# Engineering a nanobody against acetolactate synthase

A methionine, with its flexible, sulfur-bearing side chain, sits among polar and acidic neighbours on a helix of acetolactate synthase from Massilia. This protein is our target, and the sequence shown may be a single domain of it.

Target sequence: MNDPHLPLRFSVPKTATLDTLEAVLAIARRGGLHLAALELDSSAAHDTVFLKLRALEPDLLDLFMTRLHNVIEIIDICPLPEKVARMHVA

The binder is a nanobody (VHH) of 119 residues, whose framework supports three variable loops, CDR1, CDR2 and CDR3.

Starting sequence: QVQLVESGGGLVQAGGSLRLSCAASGYTSSIHVMGWYRQAPGKERELVAGIFTRISFTYYADSVKGRFTISRDNAKNTVYLQMNSLKPEDTAVYYCAALLSYRSPTLYWGQGTQVTVSS

Computed backbone of the complex, before any changes:
Amino acid sequence: MNDPHLPLRFSVPKTATLDTLEAVLAIARRGGLHLAALELDSSAAHDTVFLKLRALEPDLLDLFMTRLHNVIEIIDICPLPEKVARMHVA
Amino acid sequence: QVQLVESGGGLVQAGGSLRLSCAASGYTSSIHVMGWYRQAPGKERELVAGIFTRISFTYYADSVKGRFTISRDNAKNTVYLQMNSLKPEDTAVYYCAALLSYRSPTLYWGQGTQVTVSS
């Protein structure tokens, strides 16, 4: 089995980017998660963060999402891919 | 494992409204996120809106913010997309999607419902 992944895209006001990233990463670290990718795009009015986390068990990712309620500056959080090719059918 | 059935599509004039429904059945307690995608001819499916089943986060694509609202009825395992102020560019097949596993982020899909917005 592959380790569980959480690809996560969120937006944050530019005045809160560092504080928000610190809070999100601290939640991940305390939850035993591993960072697989981190990208920041500052080209728009808000900063957009792409974050990919890896965990040994899916429940750890569920707990992480639950604890994100405490990070009040996050806007438009999404774990779904923005675009999907039509040729893949489950 | 999970079946998703969309309803509520149709033909509507620009400026009008539609409400889409997606009923989930099967192993619905395993669903982490439900969402709506849309696909216009010749284009990739694009995410429109998403809602988490266990926490109070929602997502909207920029092109629909302020016009569309996603909501969920936990008791019925049903997700709704209220679409207001519709534009011709909203014309697409709308698909309900569910994410059940973070291990392999495979989306489960409904069959789709056509939304056509005439000018």

Residues are numbered sequentially along each chain, not by an antibody convention. Every structure and binding outcome described here is computed rather than measured. Each candidate is made from the current lead, the best design so far, and compared with it. The first lead is the starting design, which cannot be placed on the target with confidence.

## G35L/I55E

The G35L/I55E form of the binder is predicted to grip the target less tightly than the current lead. G35L adds a bulky side chain in CDR1, and I55E replaces a hydrophobic CDR2 residue with an acid. Neither design has a reliable pose, so contacts cannot explain the loss or assign it to either mutation. Both are dropped.

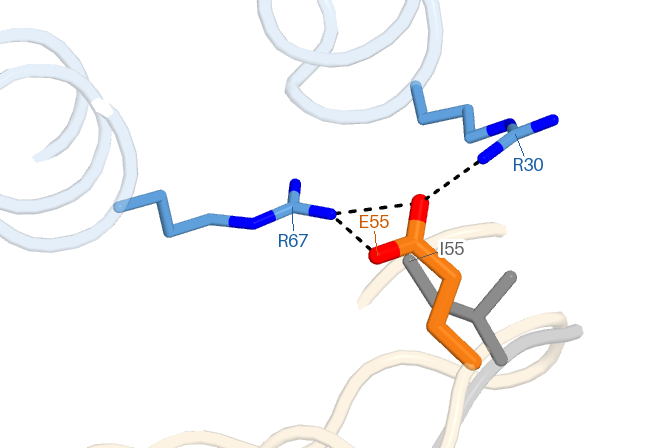
I55E near target R30 and R67, with the old binder laid onto the new pose, the old side chain gray, the new one orange and target residues blue. Here and below, any dashes link polar atoms that lie close in one sampled model; the text counts only contacts that most of the models share.

## L99Y

Candidate L99Y roughly matches the current lead in predicted binding. An aromatic ring with a hydroxyl replaces an aliphatic side chain in CDR3, but the binder's placement remains uncertain. L99 stays.

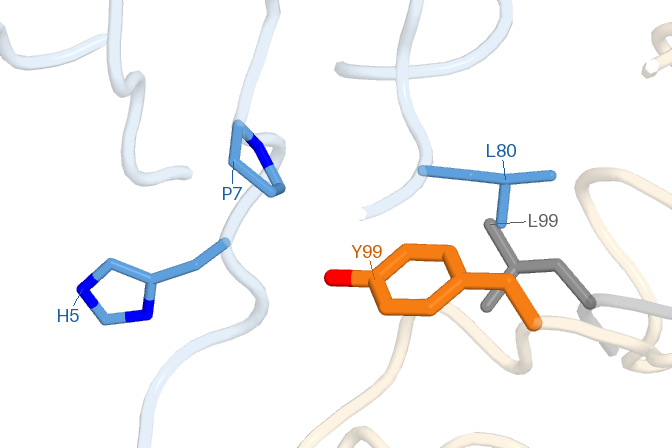
L99Y with target H5, P7 and L80.

## T58N/L107R

For T58N/L107R, predicted affinity falls relative to the current lead. T58N exchanges one small polar CDR2 residue for another, while L107R puts a positive charge at a hydrophobic CDR3 position. Without a dependable pose the cause stays open, and neither mutation is kept.

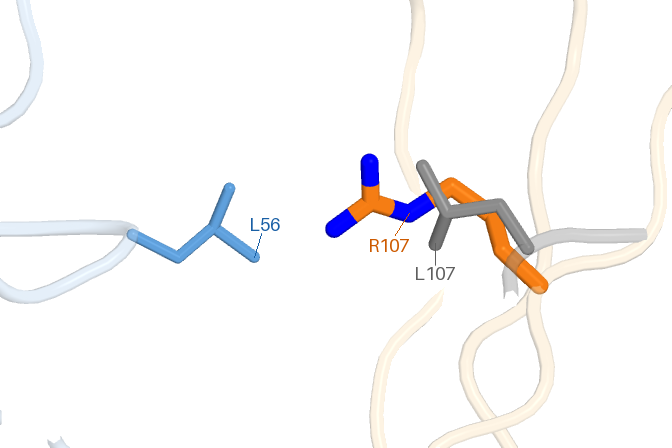
L107R near target L56, with the old binder laid onto the new pose.

## R103Y

With R103Y, affinity is expected to stay about where it is. This CDR3 position trades a long, charged side chain for a neutral aromatic one, and there is still no trustworthy interface to inspect. The lead keeps R103.

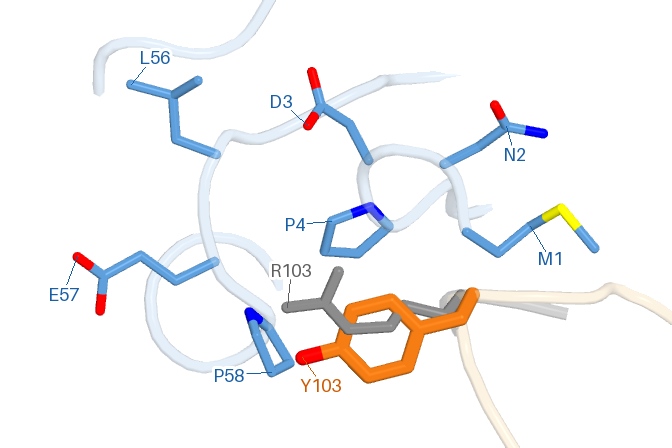
R103Y with target residues M1 to P4 and L56 to P58.

## F52Q

F52Q neither clearly helps nor hurts modelled binding. Glutamine puts a polar amide in place of a hydrophobic ring in CDR2. Since neither design has a settled pose, the tie says little about what that ring could do in a formed interface. F52 is retained.

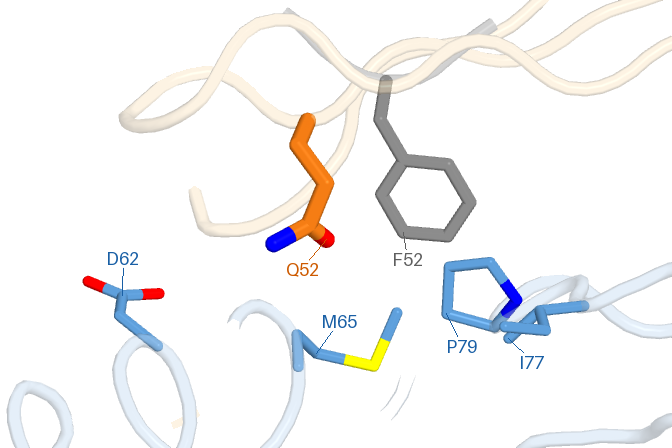
F52Q with target D62, M65, I77 and P79.

## R103F

For R103F, the computed result is near parity with the current lead. A pose can now be read, in which binder F103 rests against target M1 and P4, near the amino terminus, and P58, on the helix. These nonpolar partners suit a phenyl ring, yet plausible contacts alone do not make a better design. The mutation is not adopted.

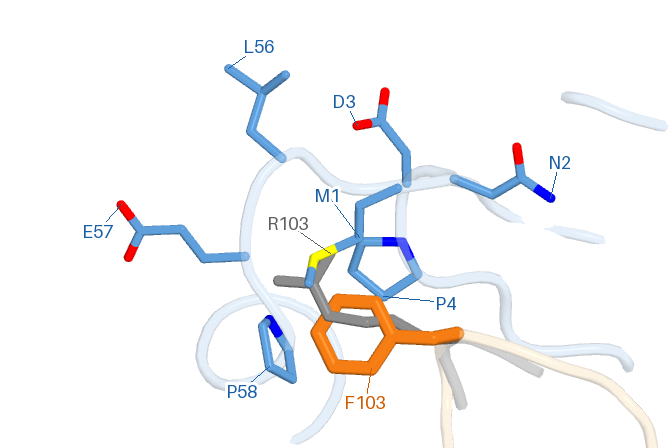
R103F with target residues including M1, P4 and P58.

## T58H

The T58H binder is predicted to hold the target more tightly than the current lead. It has a well-defined pose, although H58, in CDR2, only grazes target I77. So light a contact hardly explains the gain, and histidine may act indirectly, perhaps through the conformation of CDR2. T58H is carried forward.

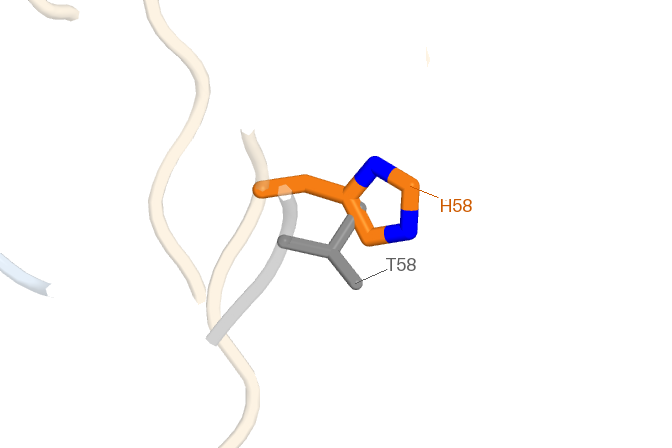
T58H, with no target residue close enough to be drawn.

## G50S/F52Y

Candidate G50S/F52Y underperforms the current lead in predicted binding. In the lead's CDR2, G50 just brushes target L80, while F52 lies against target M65 and P79. After the mutations, the pose becomes uncertain. Each introduces a hydroxyl near nonpolar surface, where crowding or the cost of shedding water could be unfavorable, but their effects cannot be separated. Both are discarded.

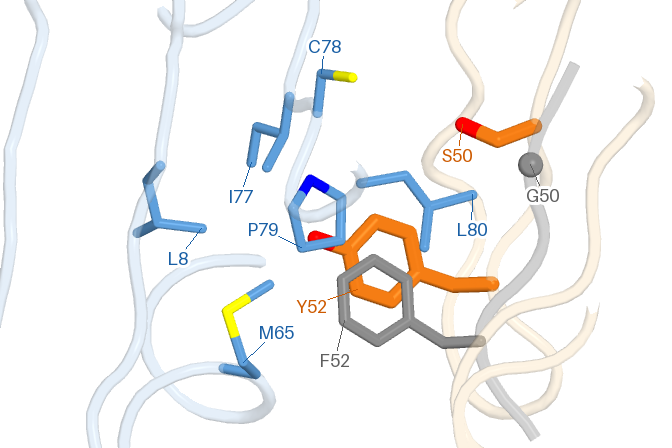
G50S/F52Y with target L8, M65 and I77 to L80.

## Y102L

For Y102L, computed affinity drops below that of the current lead. Binder Y102, in CDR3, nestles between target P4, H5 and L6 and the helical residues P58, L61 and D62. It also hydrogen-bonds to D62 and pairs its backbone with that of H5. With leucine, no reliable pose remains. Leucine is hydrophobic but lacks both the broad ring and the hydroxyl, suggesting that this site needs more than a greasy side chain. Y102 stays.

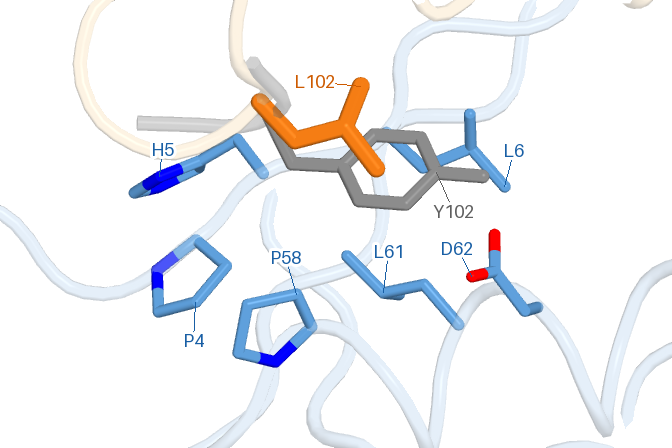
Y102L with target P4, H5, L6, P58, L61 and D62.

## V33F

With V33F, affinity is expected to increase greatly. In CDR1, valine and phenylalanine both contact target P79 and L80, but the pose shifts with the larger residue. Binder L47 now reaches target P79, and binder I55 reaches target D62. Framework Y37 moves its hydrogen bond from the backbone of target P81 to that of L80, and binder Y37 and R45 let go of target V84.

Aromatic rings stack well against proline, so the gain may reflect a better fit at P79 together with the reseating of the binder. V33F joins the lead.

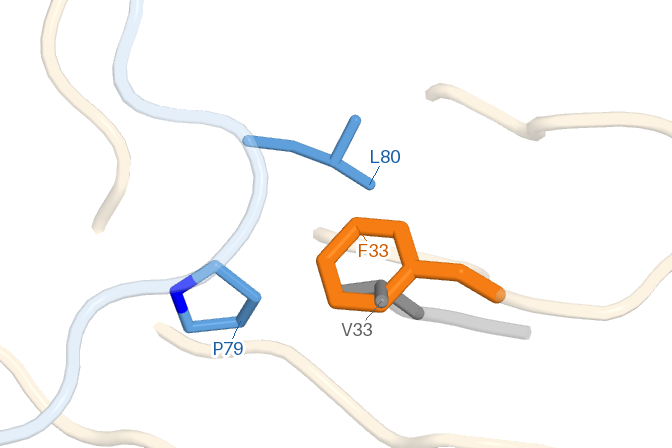
V33F with target P79 and L80.

## Y59S

Y59S helps modelled binding. The CDR2 tyrosine lies across target I77, C78 and P79, whereas serine keeps the contact with I77 and hydrogen-bonds to its backbone. The pose shifts again: binder Y37 settles against target C78 and P81, and its hydrogen bond moves to the backbone of P79. Binder F33 leaves target L80, and binder L47 leaves target P79.

A short polar side chain probably lets the binder approach the backbone of this target loop, which may be worth more than the packing given up. Y59S is kept.

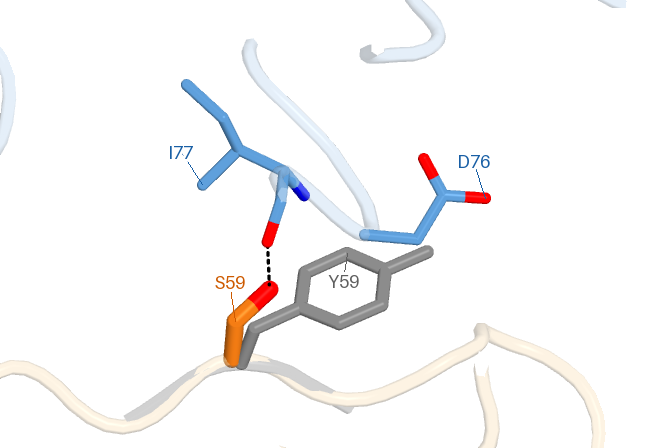
Y59S with target D76 and I77, the old binder laid onto the new pose.

## Y102Q

For Y102Q, the predicted result is a large loss relative to the current lead. Binder Y102 still bridges the target's amino-terminal segment and helix, with hydrogen bonds to H5 and D62, while the glutamine variant cannot be placed reliably. Glutamine offers hydrogen bonding without a ring, just as leucine offers hydrophobicity without one. That both lose suggests the site favors tyrosine's combination of a flat surface and a polar tip. The lead is unchanged.

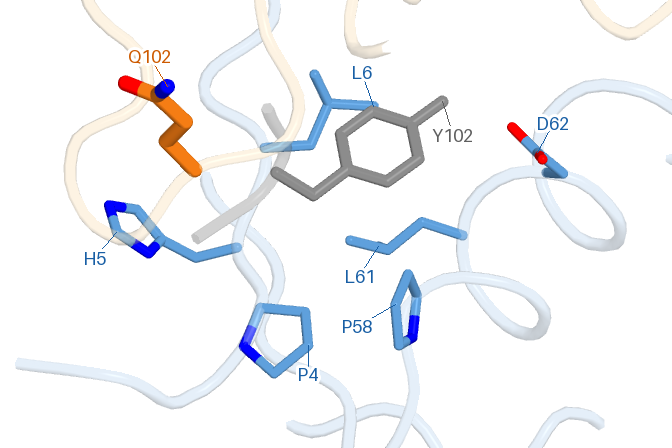
Y102Q laid onto the earlier design's pose, with target P4, H5, L6, P58, L61 and D62.

## F57I/S104T

The F57I/S104T form is predicted to grip the target more tightly than the current lead. In CDR2, I57 preserves phenylalanine's contacts with target M65 and H69 but gives up I77. Nearby, binder S59 transfers its packing from target I77 to D76, and binder Y60 gains a backbone-to-backbone hydrogen bond with target I75.

The smaller isoleucine may leave room for the two backbones to meet. Neither serine nor threonine at CDR3 position 104 touches the target consistently, but an indirect contribution cannot be excluded. The mutations go forward together.

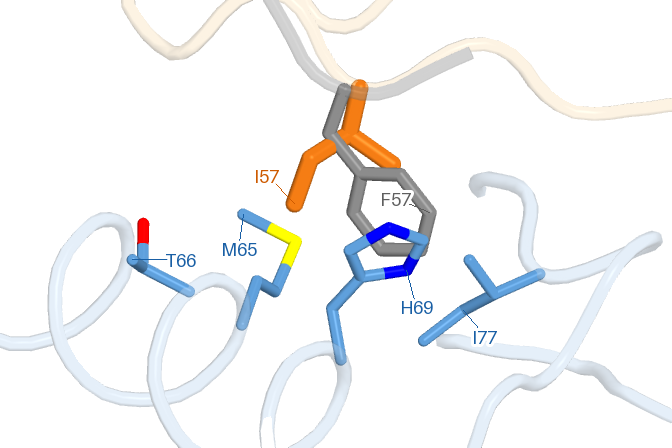
F57I with target M65, T66, H69 and I77.

## I57V

Candidate I57V falls short of the current lead in computed binding. Valine, one carbon smaller, still touches target H69 but no longer reaches M65. Binder S59 regains its packing against target I77, but binder Y37 loses target P81, and the backbone bond between binder Y60 and target I75 disappears. Isoleucine's extra reach appears to help seat this whole edge of the interface, and I57 stays.

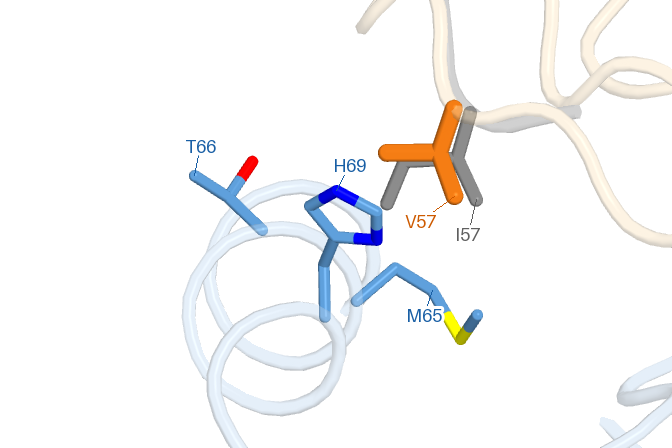
I57V with target M65, T66 and H69.

## P105D

For P105D, predicted affinity falls sharply. The CDR3 proline lies against H5 and P7 on a target strand. Aspartate loses P7 but keeps H5, adding hydrogen bonds to it and a salt bridge with target K52. Across the interface, binder R54 gains packing against target D62 and binder S59 slips from target D76 to I77, while binder I57 loses target M65 and binder Y60 loses its bond to target I75.

The new polar contacts look attractive, but they must compete with water. They probably cannot repay the loss of proline's packing and its restraint on the loop. P105 is retained.

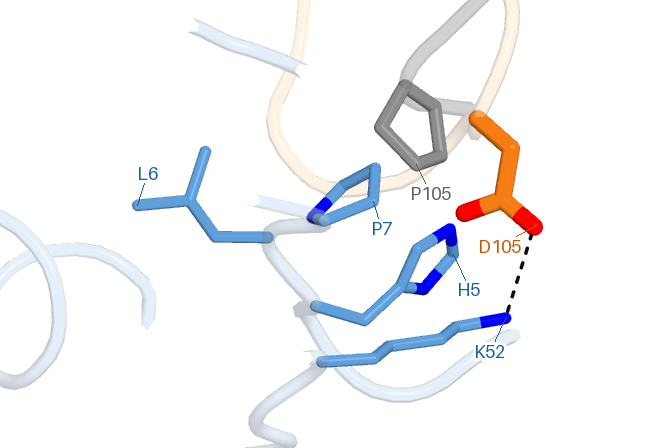
P105D with target H5, L6, P7 and K52.

## I57W/L107M

With I57W/L107M, affinity is expected to decrease. Binder W57 keeps target M65 and H69 and extends to L68, I74 and I77, while M107, in CDR3, touches target P79 and P81 just as leucine does. Binder F33 and R54 gain packing against target C78 and D62 respectively, and binder I55 moves from target D62 to T66. However, binder S59 loses target D76, and the bond from binder Y60 to target I75 again breaks.

Tryptophan may wedge the backbones apart, although L107M could share the responsibility. Neither mutation is kept.

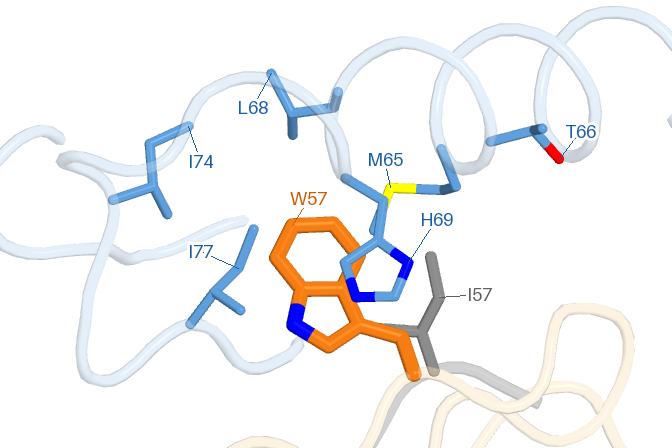
I57W with target M65, T66, L68, H69, I74 and I77.

## R54W

R54W severely hurts modelled binding. In CDR2, R54 forms salt bridges with D59 and D62 on the target helix, and with tryptophan there is no longer a dependable pose. The likely reason is that a bulky, neutral ring cannot replace a flexible positive side chain beside an acidic patch. R54 stays.

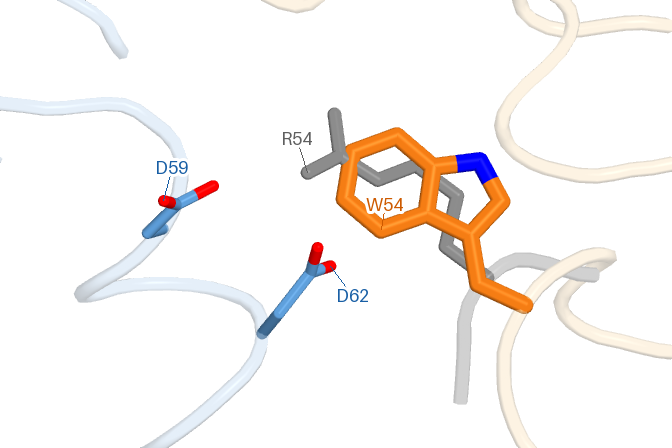
R54W laid onto the earlier design's pose, with target D59 and D62.

## V33F/F57I/T58H/Y59S/S104T

The best design overall carries V33F/F57I/T58H/Y59S/S104T. It is predicted to bind far better than the starting nanobody, and its interface is modelled with confidence.

Final sequence: QVQLVESGGGLVQAGGSLRLSCAASGYTSSIHFMGWYRQAPGKERELVAGIFTRISIHSYADSVKGRFTISRDNAKNTVYLQMNSLKPEDTAVYYCAALLSYRTPTLYWGQGTQVTVSS

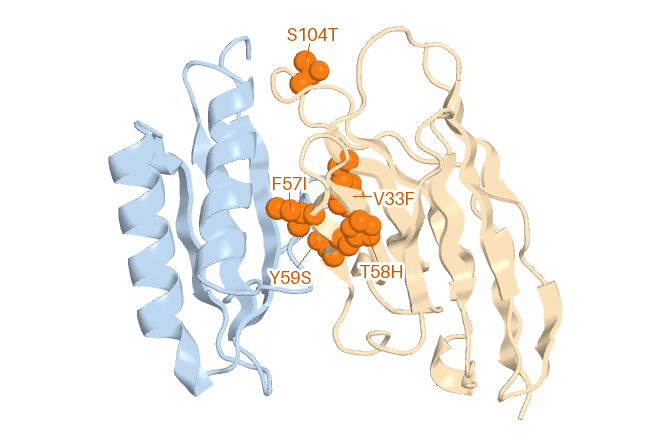
The whole final complex, with the target pale blue, the binder pale orange and the side chains that differ from the start as orange spheres.

## What this target wants from a binder

Where the target's amino-terminal segment meets its helix, the predictions favor tyrosine at binder position 102, proline at 105 against target H5 and P7, and arginine at 54 opposite target D59 and D62. Around target M65, they favor a hydrophobic cluster, supplied by binder F52, I55 and I57. A medium-sized side chain appears to suit position 57 best.

Along the target loop from I75 to P81, the favored design combines packing with hydrogen bonds to the backbone. Binder F33 offers an aromatic ring to target P79, and binder Y37, L107 and W109 gather around target P81. A small polar residue at binder position 59 bonds to the backbone of target I77, beside the pairing of binder Y60 with target I75. Histidine is favored at binder position 58, though its contacts do not show why.

The predictions argue against leucine or glutamine at binder position 102, aspartate at 105, tryptophan at 54 and valine at 57. Tryptophan at 57 and added hydroxyls at 50 and 52 are also suspect, although they appear only in paired mutations. Extra contacts are not favored when they come at the expense of the backbone pairing with target I75.